Side-chain replacements in a nanobody directed at the TonB-dependent receptor plug domain

The target is the TonB-dependent receptor plug domain: MKARTLLISLLFISSGVMAQVADDDPVYVLDSVVVNQAAIGQVSPDRIGVITIAKGSKAVLKYGSQAENGVVYIETKPFARKRVNVLLSQESPAYDSLLRKYGSDSSFYFIVNGKPVTPTNETGLMTIDRKTFRSVRVISDKEVQDKYQVMDRKAGIVITSSED

The starting nanobody, numbered sequentially along its chain, is: QVQLVESGGGLVQPGGSLRLSCAASGRGGSLSNFAILAWFRQAPGQGLEAVATIYTFIGNTYYADSVKGRFTISRDNSKNTLYLQMNSLRAEDTAVYYCAAARYRSSEYDYWGQGTLVTVSS

This is the structural model for those sequences.
């Protein structure tokens, strides 16, 4: 009799919990991979670069009916940075040449909409995508030194984007 | 303009409990509009430490190892308030505690409270 009671209890708990939690969840996409909540819970907040939400028929077409509750895109900082570098290289042969020459963007001084990018404020850079991007211009290390009083950079990267 | 205002700090004995509150207000200050809500602390002579975090879009929480099992982050959207329940307090928990909020399409915490002091002392 105790074993039958336990089976009934397990079935009741499983049905109630699964029905209430799963139906309302959006689709979660971490670094371009569809994931569950447990995978996102393992990502430390300090590693998160950008979080965005999308809704609409394109999301449902791409991800199925669960995307009617929305799609939450989560990008880690390295993923977001790589995505922006791909965009800038596609839009600027000068940038592409610099990136190939130095092997990374770590020696570049980024200025987005007139605002220098710092290690503690990377939002202006990591949030750039093809919809918001307007222009990119490479400036010399001498111009960086003269305008911004920054001495240890190989080039300046001046970006204009829309702020939505 | 979003404002975050902490309250509930004070003097408490070791082993005691305290509940911190962070009331959000202003245009765009609904807690449901933020992607990440967090509590930070700064002890004298130390840097900022992330203590507890909630990802609003999934409800998941993250805790520093030093507070895991003792502290609980929560929110009440109807009161537009973030909470930190602190139990089994230790002298090492003495710090100024700050609430912080990050918007969607942001890579940093955009809004910070002024801080509230918690002193754990016999």
């Amino acid at each position: 009799m105790k074993a039958r009671t336990l089976l009934i209890s397990l079935l009741f708990i499983s049905s109630g919990v699964m029905a209430q939690v799963a139906d309302d969840d959006p689709v979660y996409v971490l670094d371009s991979v569809v994931v569950n909540q447990a995978a996102i819970g393992q990502v430390s907040p300090d590693r998160i670069g950008v979080i965005t939400i999308a809704k609409g028929s394109k999301a449902v077409l791409k991800y199925g009916s669960q995307a009617e509750n929305g799609v939450v895109y989560i990008e880690t900082k390295p993923f977001a940075r790589k995505r922006v570098n791909v965009l800038l290289s596609q839009e600027s042969p000068a940038y592409d040449s610099l990136l190939r020459k130095y092997g990374s963007d770590s020696s570049f001084y980024f200025i987005v909409n007139g605002k220098p990018v710092t290690p503690t404020n990377e939002t202006g850079l990591m949030t750039i995508d093809r919809k918001t991007f307007r222009s990119v211009r490479v400036i010399s290390d001498k111009e960086v030194q003269d305008k911004y009083q920054v001495m240890d950079r190989k080039a300046g990267i001046v970006i204009t984007s829309s702020e939505d | 303009q979003v404002q975050l205002v902490e309250s509930g700090g004070g003097l408490v004995q070791p082993g005691g409990s305290l509940r911190l509150s962070c009331a959000a207000s202003g245009r765009g200050g609904s807690l449901s509009n933020f992607a990440i809500l967090a509590w930070f602390r700064q002890a004298p002579g130390q840097g900022l430490e992330a203590v507890a975090t909630i990802y609003t879009f999934i409800g998941n929480t993250y805790y520093a190892d030093s507070v895991k099992g003792r502290f609980t982050i929560s929110r009440d959207n109807s009161k537009n308030t973030l909470y930190l329940q602190m139990n089994s307090l230790r002298a090492e928990d003495t710090a100024v505690y700050y609430c912080a909020a990050a918007r969607y399409r942001s890579s940093e915490y955009d809004y910070w409270g002024q801080g509230t002091l918690v002193t754990v002392s016999s």

Every structure and outcome described here comes from prediction, and none from a binding measurement.

In the first step, the Y55→I/S106→P variant is predicted to bind far less tightly than its parent, the starting nanobody. Y55 in CDR2 hydrogen-bonds to the backbone of target V43 and lies against target P45 and I48, while S106 in CDR3 only grazes the surface. Isoleucine removes the ring and hydroxyl, and proline restricts the loop. The variant cannot be placed reliably, and either replacement could be responsible.

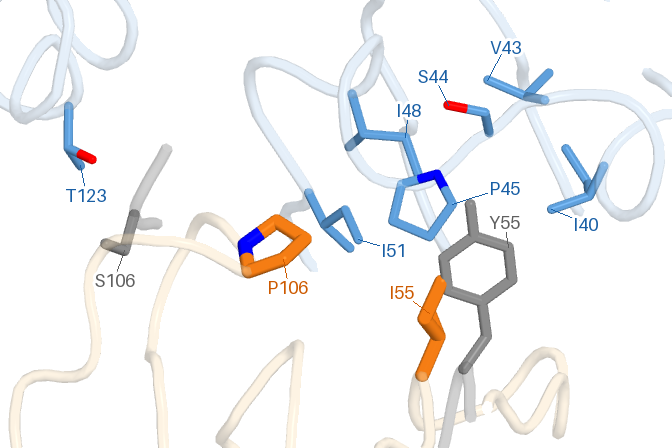
Y55→I/S106→P near target V43, P45, I48 and T123, with old side chains in gray, new ones in orange and target residues in blue. These views use one predicted model apiece and draw its polar contacts as dashes; the discussion ignores those that don't recur across predictions.

The calculations indicate that Y104→M/R105→H strongly disfavors complex formation. In the parent, these CDR3 residues engage a target strand: Y104 covers I51 and I53, while R105 pairs backbone to backbone with I51 and rests on T52. R105 also bonds to the backbone of target T127 and forms a salt bridge with target D129. No dependable complex emerges, perhaps because methionine lacks the flat ring and histidine the reach and steady charge.

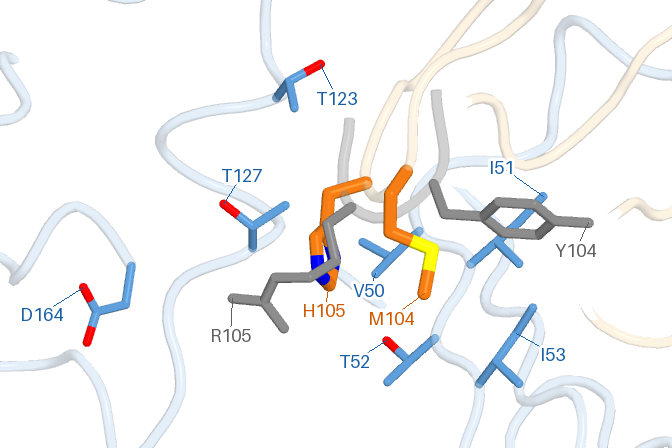
Y104→M/R105→H beside target I51, T52, I53 and T127.

The Y55→F/Y109→L variant is modelled as a much worse binder than the parent. Phenylalanine keeps the ring but lacks a hydroxyl to offer target V43. Binder Y109 has no lasting target contact, though it may support CDR3. The variant has no well-defined binding mode, and the loss cannot be assigned to the hydroxyl alone.

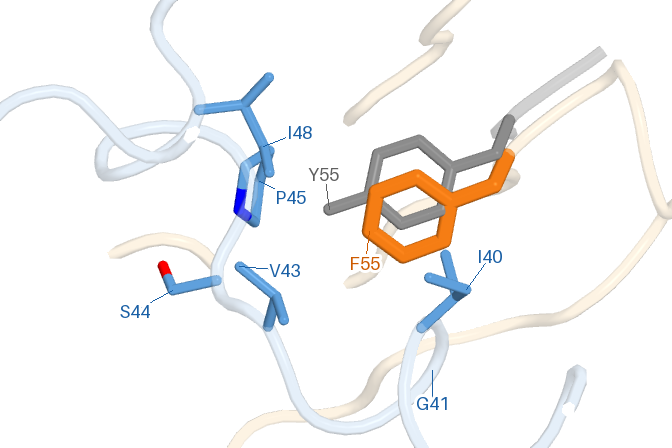
Y55→F near target V43, P45 and I48.

With Y55→K/E108→K, computed binding comes out weaker than for the parent. One lysine brings a charge to the nonpolar patch at target P45 and I48, and the other reverses the charge beside target N121. Burying a lysine is a plausible cost, but the placement is too uncertain to show it.

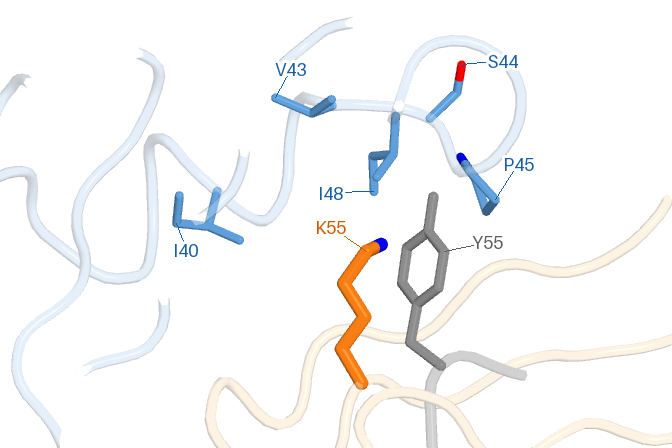
Y55→K near target V43, P45 and I48.

After G29→S/E108→Q, the nanobody is predicted to bind far more tightly. E108 merely rests against target N121, whereas Q108 also hydrogen-bonds to it and bonds through its own backbone to target T123. A neutral amide, able to both donate and accept, may suit this polar patch better than a carboxylate. Binder position 29 in CDR1 makes no persistent contact before or after, although an indirect contribution remains possible. The salt bridge from R105 to target D129 disappears, so it seems dispensable. This variant becomes the parent.

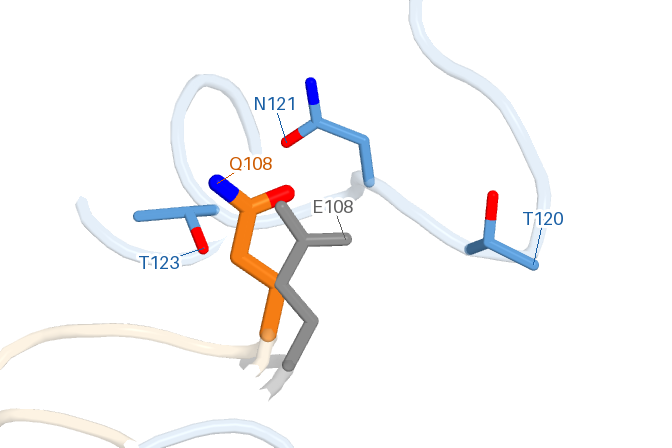
E108→Q beside target T120, N121 and T123.

Incorporating A102→N/Q108→T is expected to boost affinity. T108 stays against target N121 but exchanges the glutamine's hydrogen bonds for one to the backbone of target T120, a reasonable partner for a short hydroxyl side chain. Neither alanine nor asparagine at binder position 102 steadily touches the target. Elsewhere, binder I36 now meets target P45 and Y55 meets target I51, suggesting a small adjustment of the whole fit. Both replacements are carried forward.

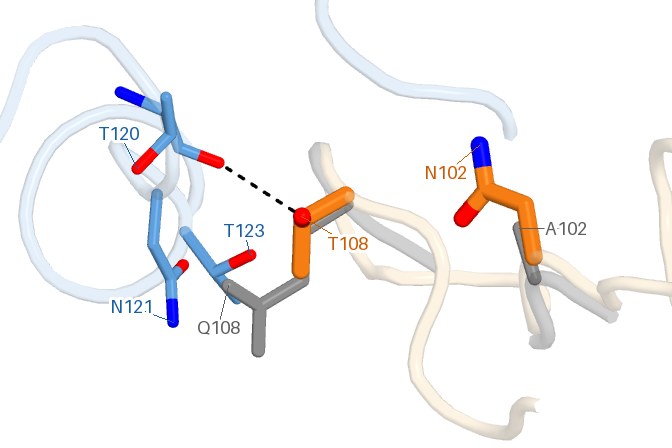
A102→N/Q108→T with target T120, N121 and T123.

The Y55→I/R105→D variant is predicted to bind far less tightly than this new parent. Y55 here bonds to the backbone of target V43 and S44 and covers target P45, I48 and I51, while R105 lies along target I51 and T52. Isoleucine cannot supply those side-chain bonds, and aspartate puts a short acid in place of a long base. Either may explain why no credible complex forms.

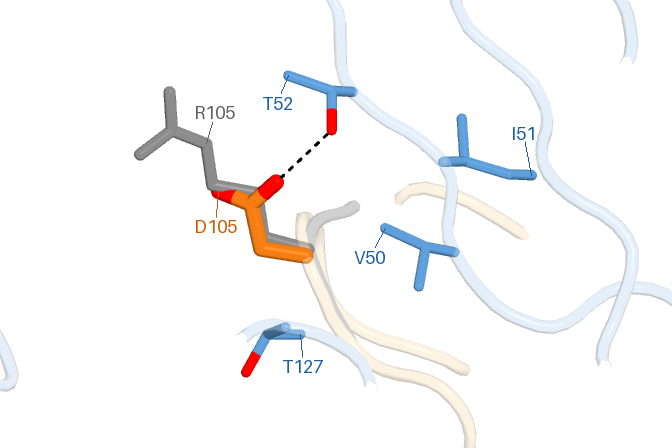
R105→D beside target V50, I51, T52 and T127.

According to the calculations, Y55→L/N60→L favors complex formation. Of the tyrosine's contacts, L55 retains only target I48. N60 scarcely reaches target G41, but L60 settles against Q37 and I40 on a target helix, and binder Y62 gains hydrogen bonds to the backbone of target I40 and V43. Binder F57 and I58 release target I40, and I36 releases target P45. CDR2 appears to redistribute its work, with L60 covering nonpolar surface and Y62 taking over the backbone bonding. Tyrosine is therefore not essential at position 55 in this setting, and the pair enters the parent.

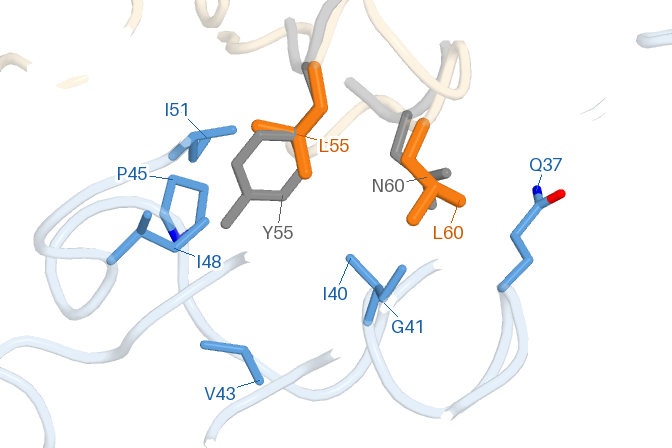
Y55→L/N60→L among target Q37, I40, V43 and I48.

The I58→V/Y62→H variant is modelled as about as good a binder as the parent. V58 keeps target Y28 and Q37 and adds I40, while binder L60 loses target Q37. H62 still rests on target P45 and bonds to the target backbone, now at G41 and V43 instead of I40 and V43. Each replacement preserves the broad chemistry, a branched aliphatic group or a polar ring, which may explain the tolerance. The parent is retained.

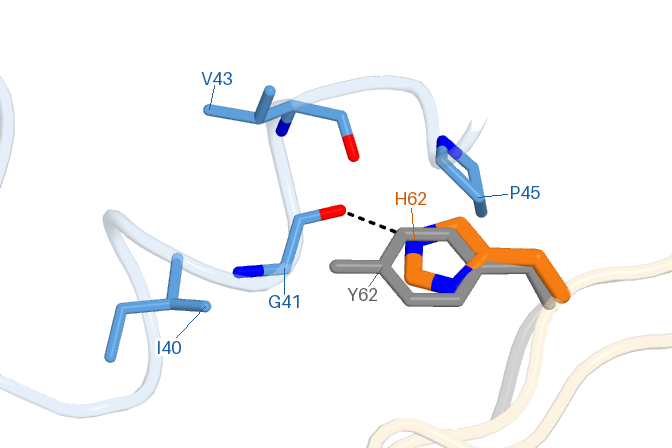
Y62→H near target I40, G41, V43 and P45.

With R105→G/T108→E, predicted binding comes out much weaker. G105 keeps the backbone bond to target I51 but has no side chain to lay on target T52. E108 remains against target N121 and bonds to the backbone of target E122 instead of T120, while binder S107 gains packing against target T123. A more flexible loop and an acid returned to the neighborhood of E122 could both contribute.

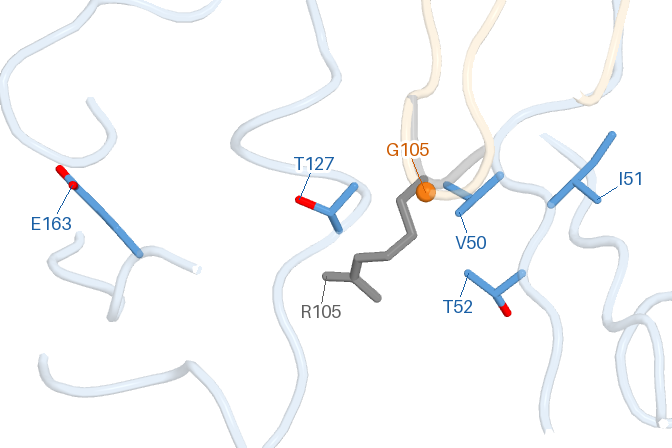
R105→G beside target V50, I51 and T52.

Carrying F57→S/R105→G, the nanobody is expected to bind far more loosely. F57 occupies a hydrophobic patch formed by target Y28, I51, V72 and I74, which a small polar serine could hardly cover. No reliable arrangement is found. Because the previous glycine variant still adopts one, loss of the ring probably adds damage of its own.

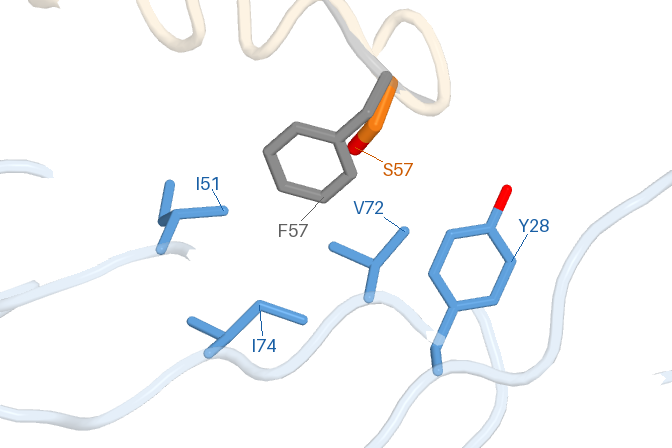
F57→S laid onto the parent's pose, with target Y28, I51, V72 and I74.

Incorporating I58→V/R105→G is predicted to reduce affinity. G105 again keeps the bond to target I51 and loses target T52. V58 holds its earlier partners and, along with F57, picks up target I40, while L60 loses target Q37. Since valine is tolerated alongside H62, glycine is the likelier cause, implying that backbone pairing is only part of what R105 provides.

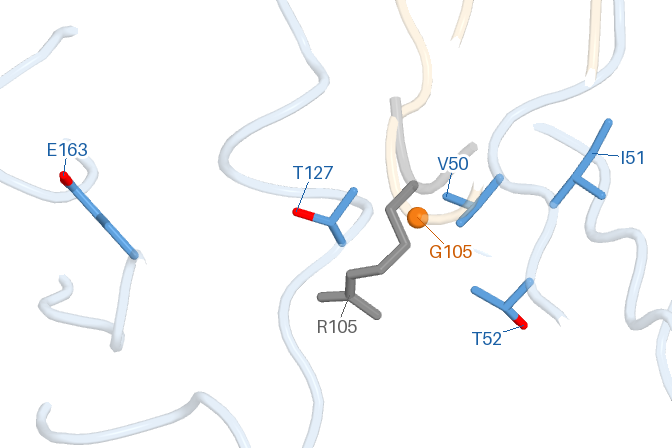
R105→G with target I51, T52 and T127.

The T53→Y/L55→I variant is computed to bind far less tightly than the parent. Binder T53 sits against target P45, and L55 against target I48. Tyrosine may be too large for the first site, and isoleucine, branching closer to the backbone than leucine, may fit the second poorly. Like the earlier I55 variants, this one has no settled position on the target, although each carries a second replacement.

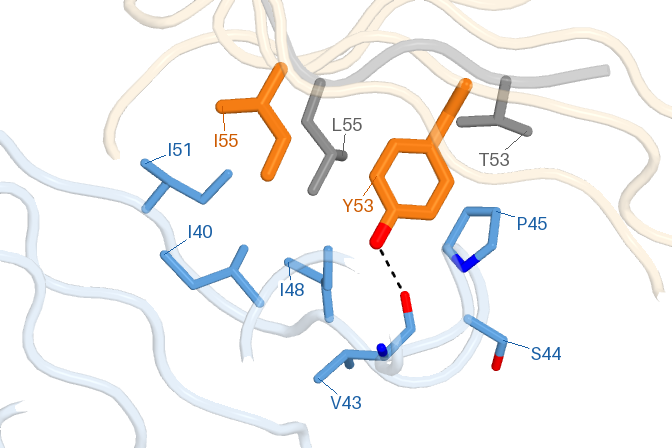
T53→Y/L55→I near target V43, P45, I48 and I51.

The calculations indicate that R105→W/T108→H strongly disfavors the complex. Rigid rings replace the flexible arginine along target I51 and T52 and the compact threonine beside target T120 and N121. Crowding is a reasonable guess, but there is no trustworthy structure from which to read new contacts.

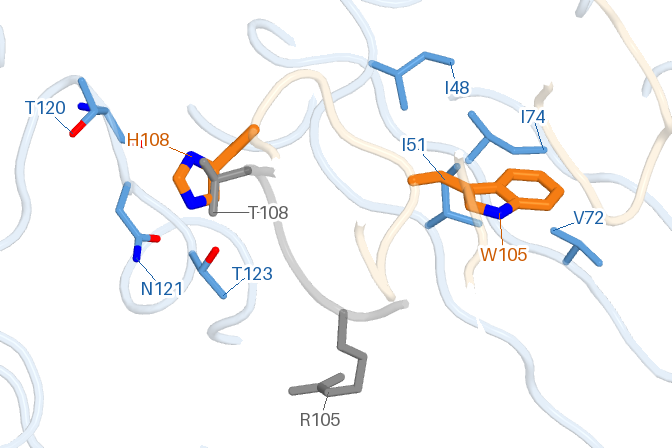
R105→W/T108→H laid onto the parent's pose, with target I51, T120, N121 and T123.

The L60→N/T108→H variant is modelled as a worse binder than the parent. N60 hydrogen-bonds to target Q37 but gives up leucine's packing against Q37 and I40. H108 stays against target N121 and bonds to it and to target T123, in place of the T120 backbone. The new polar contacts apparently do not repay what is lost, possibly the nonpolar cover over the helix.

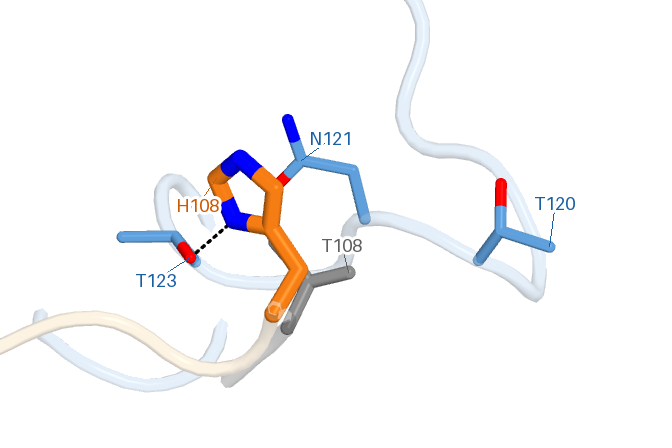
T108→H beside target T120, N121 and T123.

With L60→N/S106→P, computed binding comes out far weaker than for the parent. The leucine against target Q37 and I40 is again removed, and so is S106, which in this parent hydrogen-bonds to target T123. The variant cannot be positioned with confidence. As N60 permits a defined complex in the preceding step, suspicion falls on proline, which lacks both hydroxyl and backbone NH and may distort CDR3.

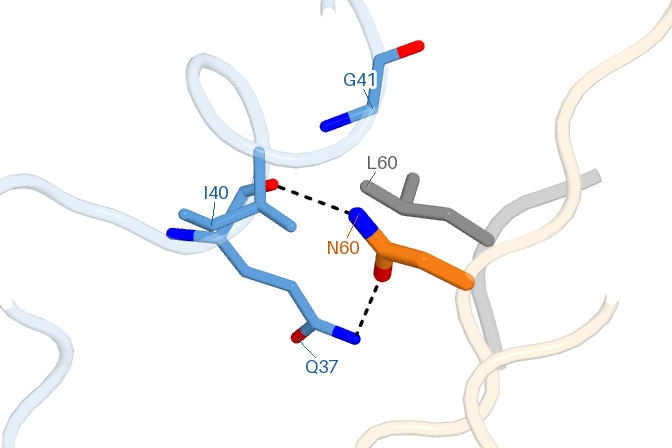
L60→N near target Q37, I40 and G41.

The best design overall is the parent established in the eighth step, carrying G29→S/Y55→L/N60→L/A102→N/E108→T. It is predicted to bind far better than the starting nanobody, with a confidently modelled interface.

Its sequence is: QVQLVESGGGLVQPGGSLRLSCAASGRGSSLSNFAILAWFRQAPGQGLEAVATILTFIGLTYYADSVKGRFTISRDNSKNTLYLQMNSLRAEDTAVYYCAANRYRSSTYDYWGQGTLVTVSS

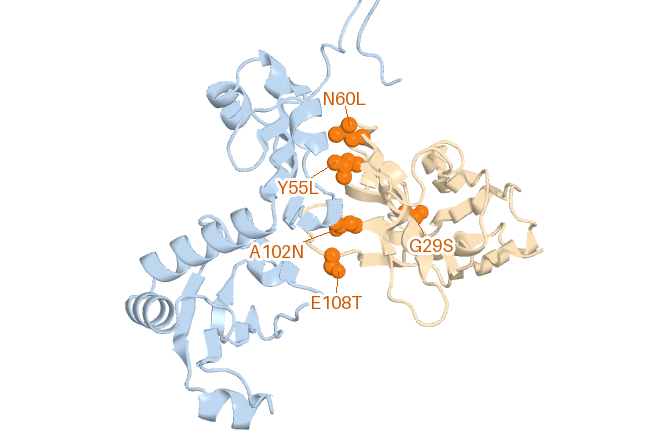
The final complex, with the target in pale blue, the binder in pale orange and side chains that differ from the start as orange spheres.

The predictions favor a largely hydrophobic CDR2. Binder F57 supplies a ring for target Y28, I51, V72 and I74, aliphatic residues at 58 and 60 cover target Y28, Q37 and I40, and L55, introduced together with L60, meets target I48. Target P45 is met by a small residue at binder position 53 and a hydrogen-bonding ring at 62. Binder A35, I36 and Y104 complete the cover over target I51.

In CDR3, the predictions favor arginine at 105, lying along target I51 and T52, followed by neutral polar residues: S106 and S107 for target T123, and threonine at 108 for target T120 and N121. They disfavor variants with proline at 106, a substitute for R105, a charge or histidine at 108, serine at 57, tyrosine at 53, or isoleucine, phenylalanine or lysine at 55. Because every step pairs two replacements, these preferences for individual positions remain inferences.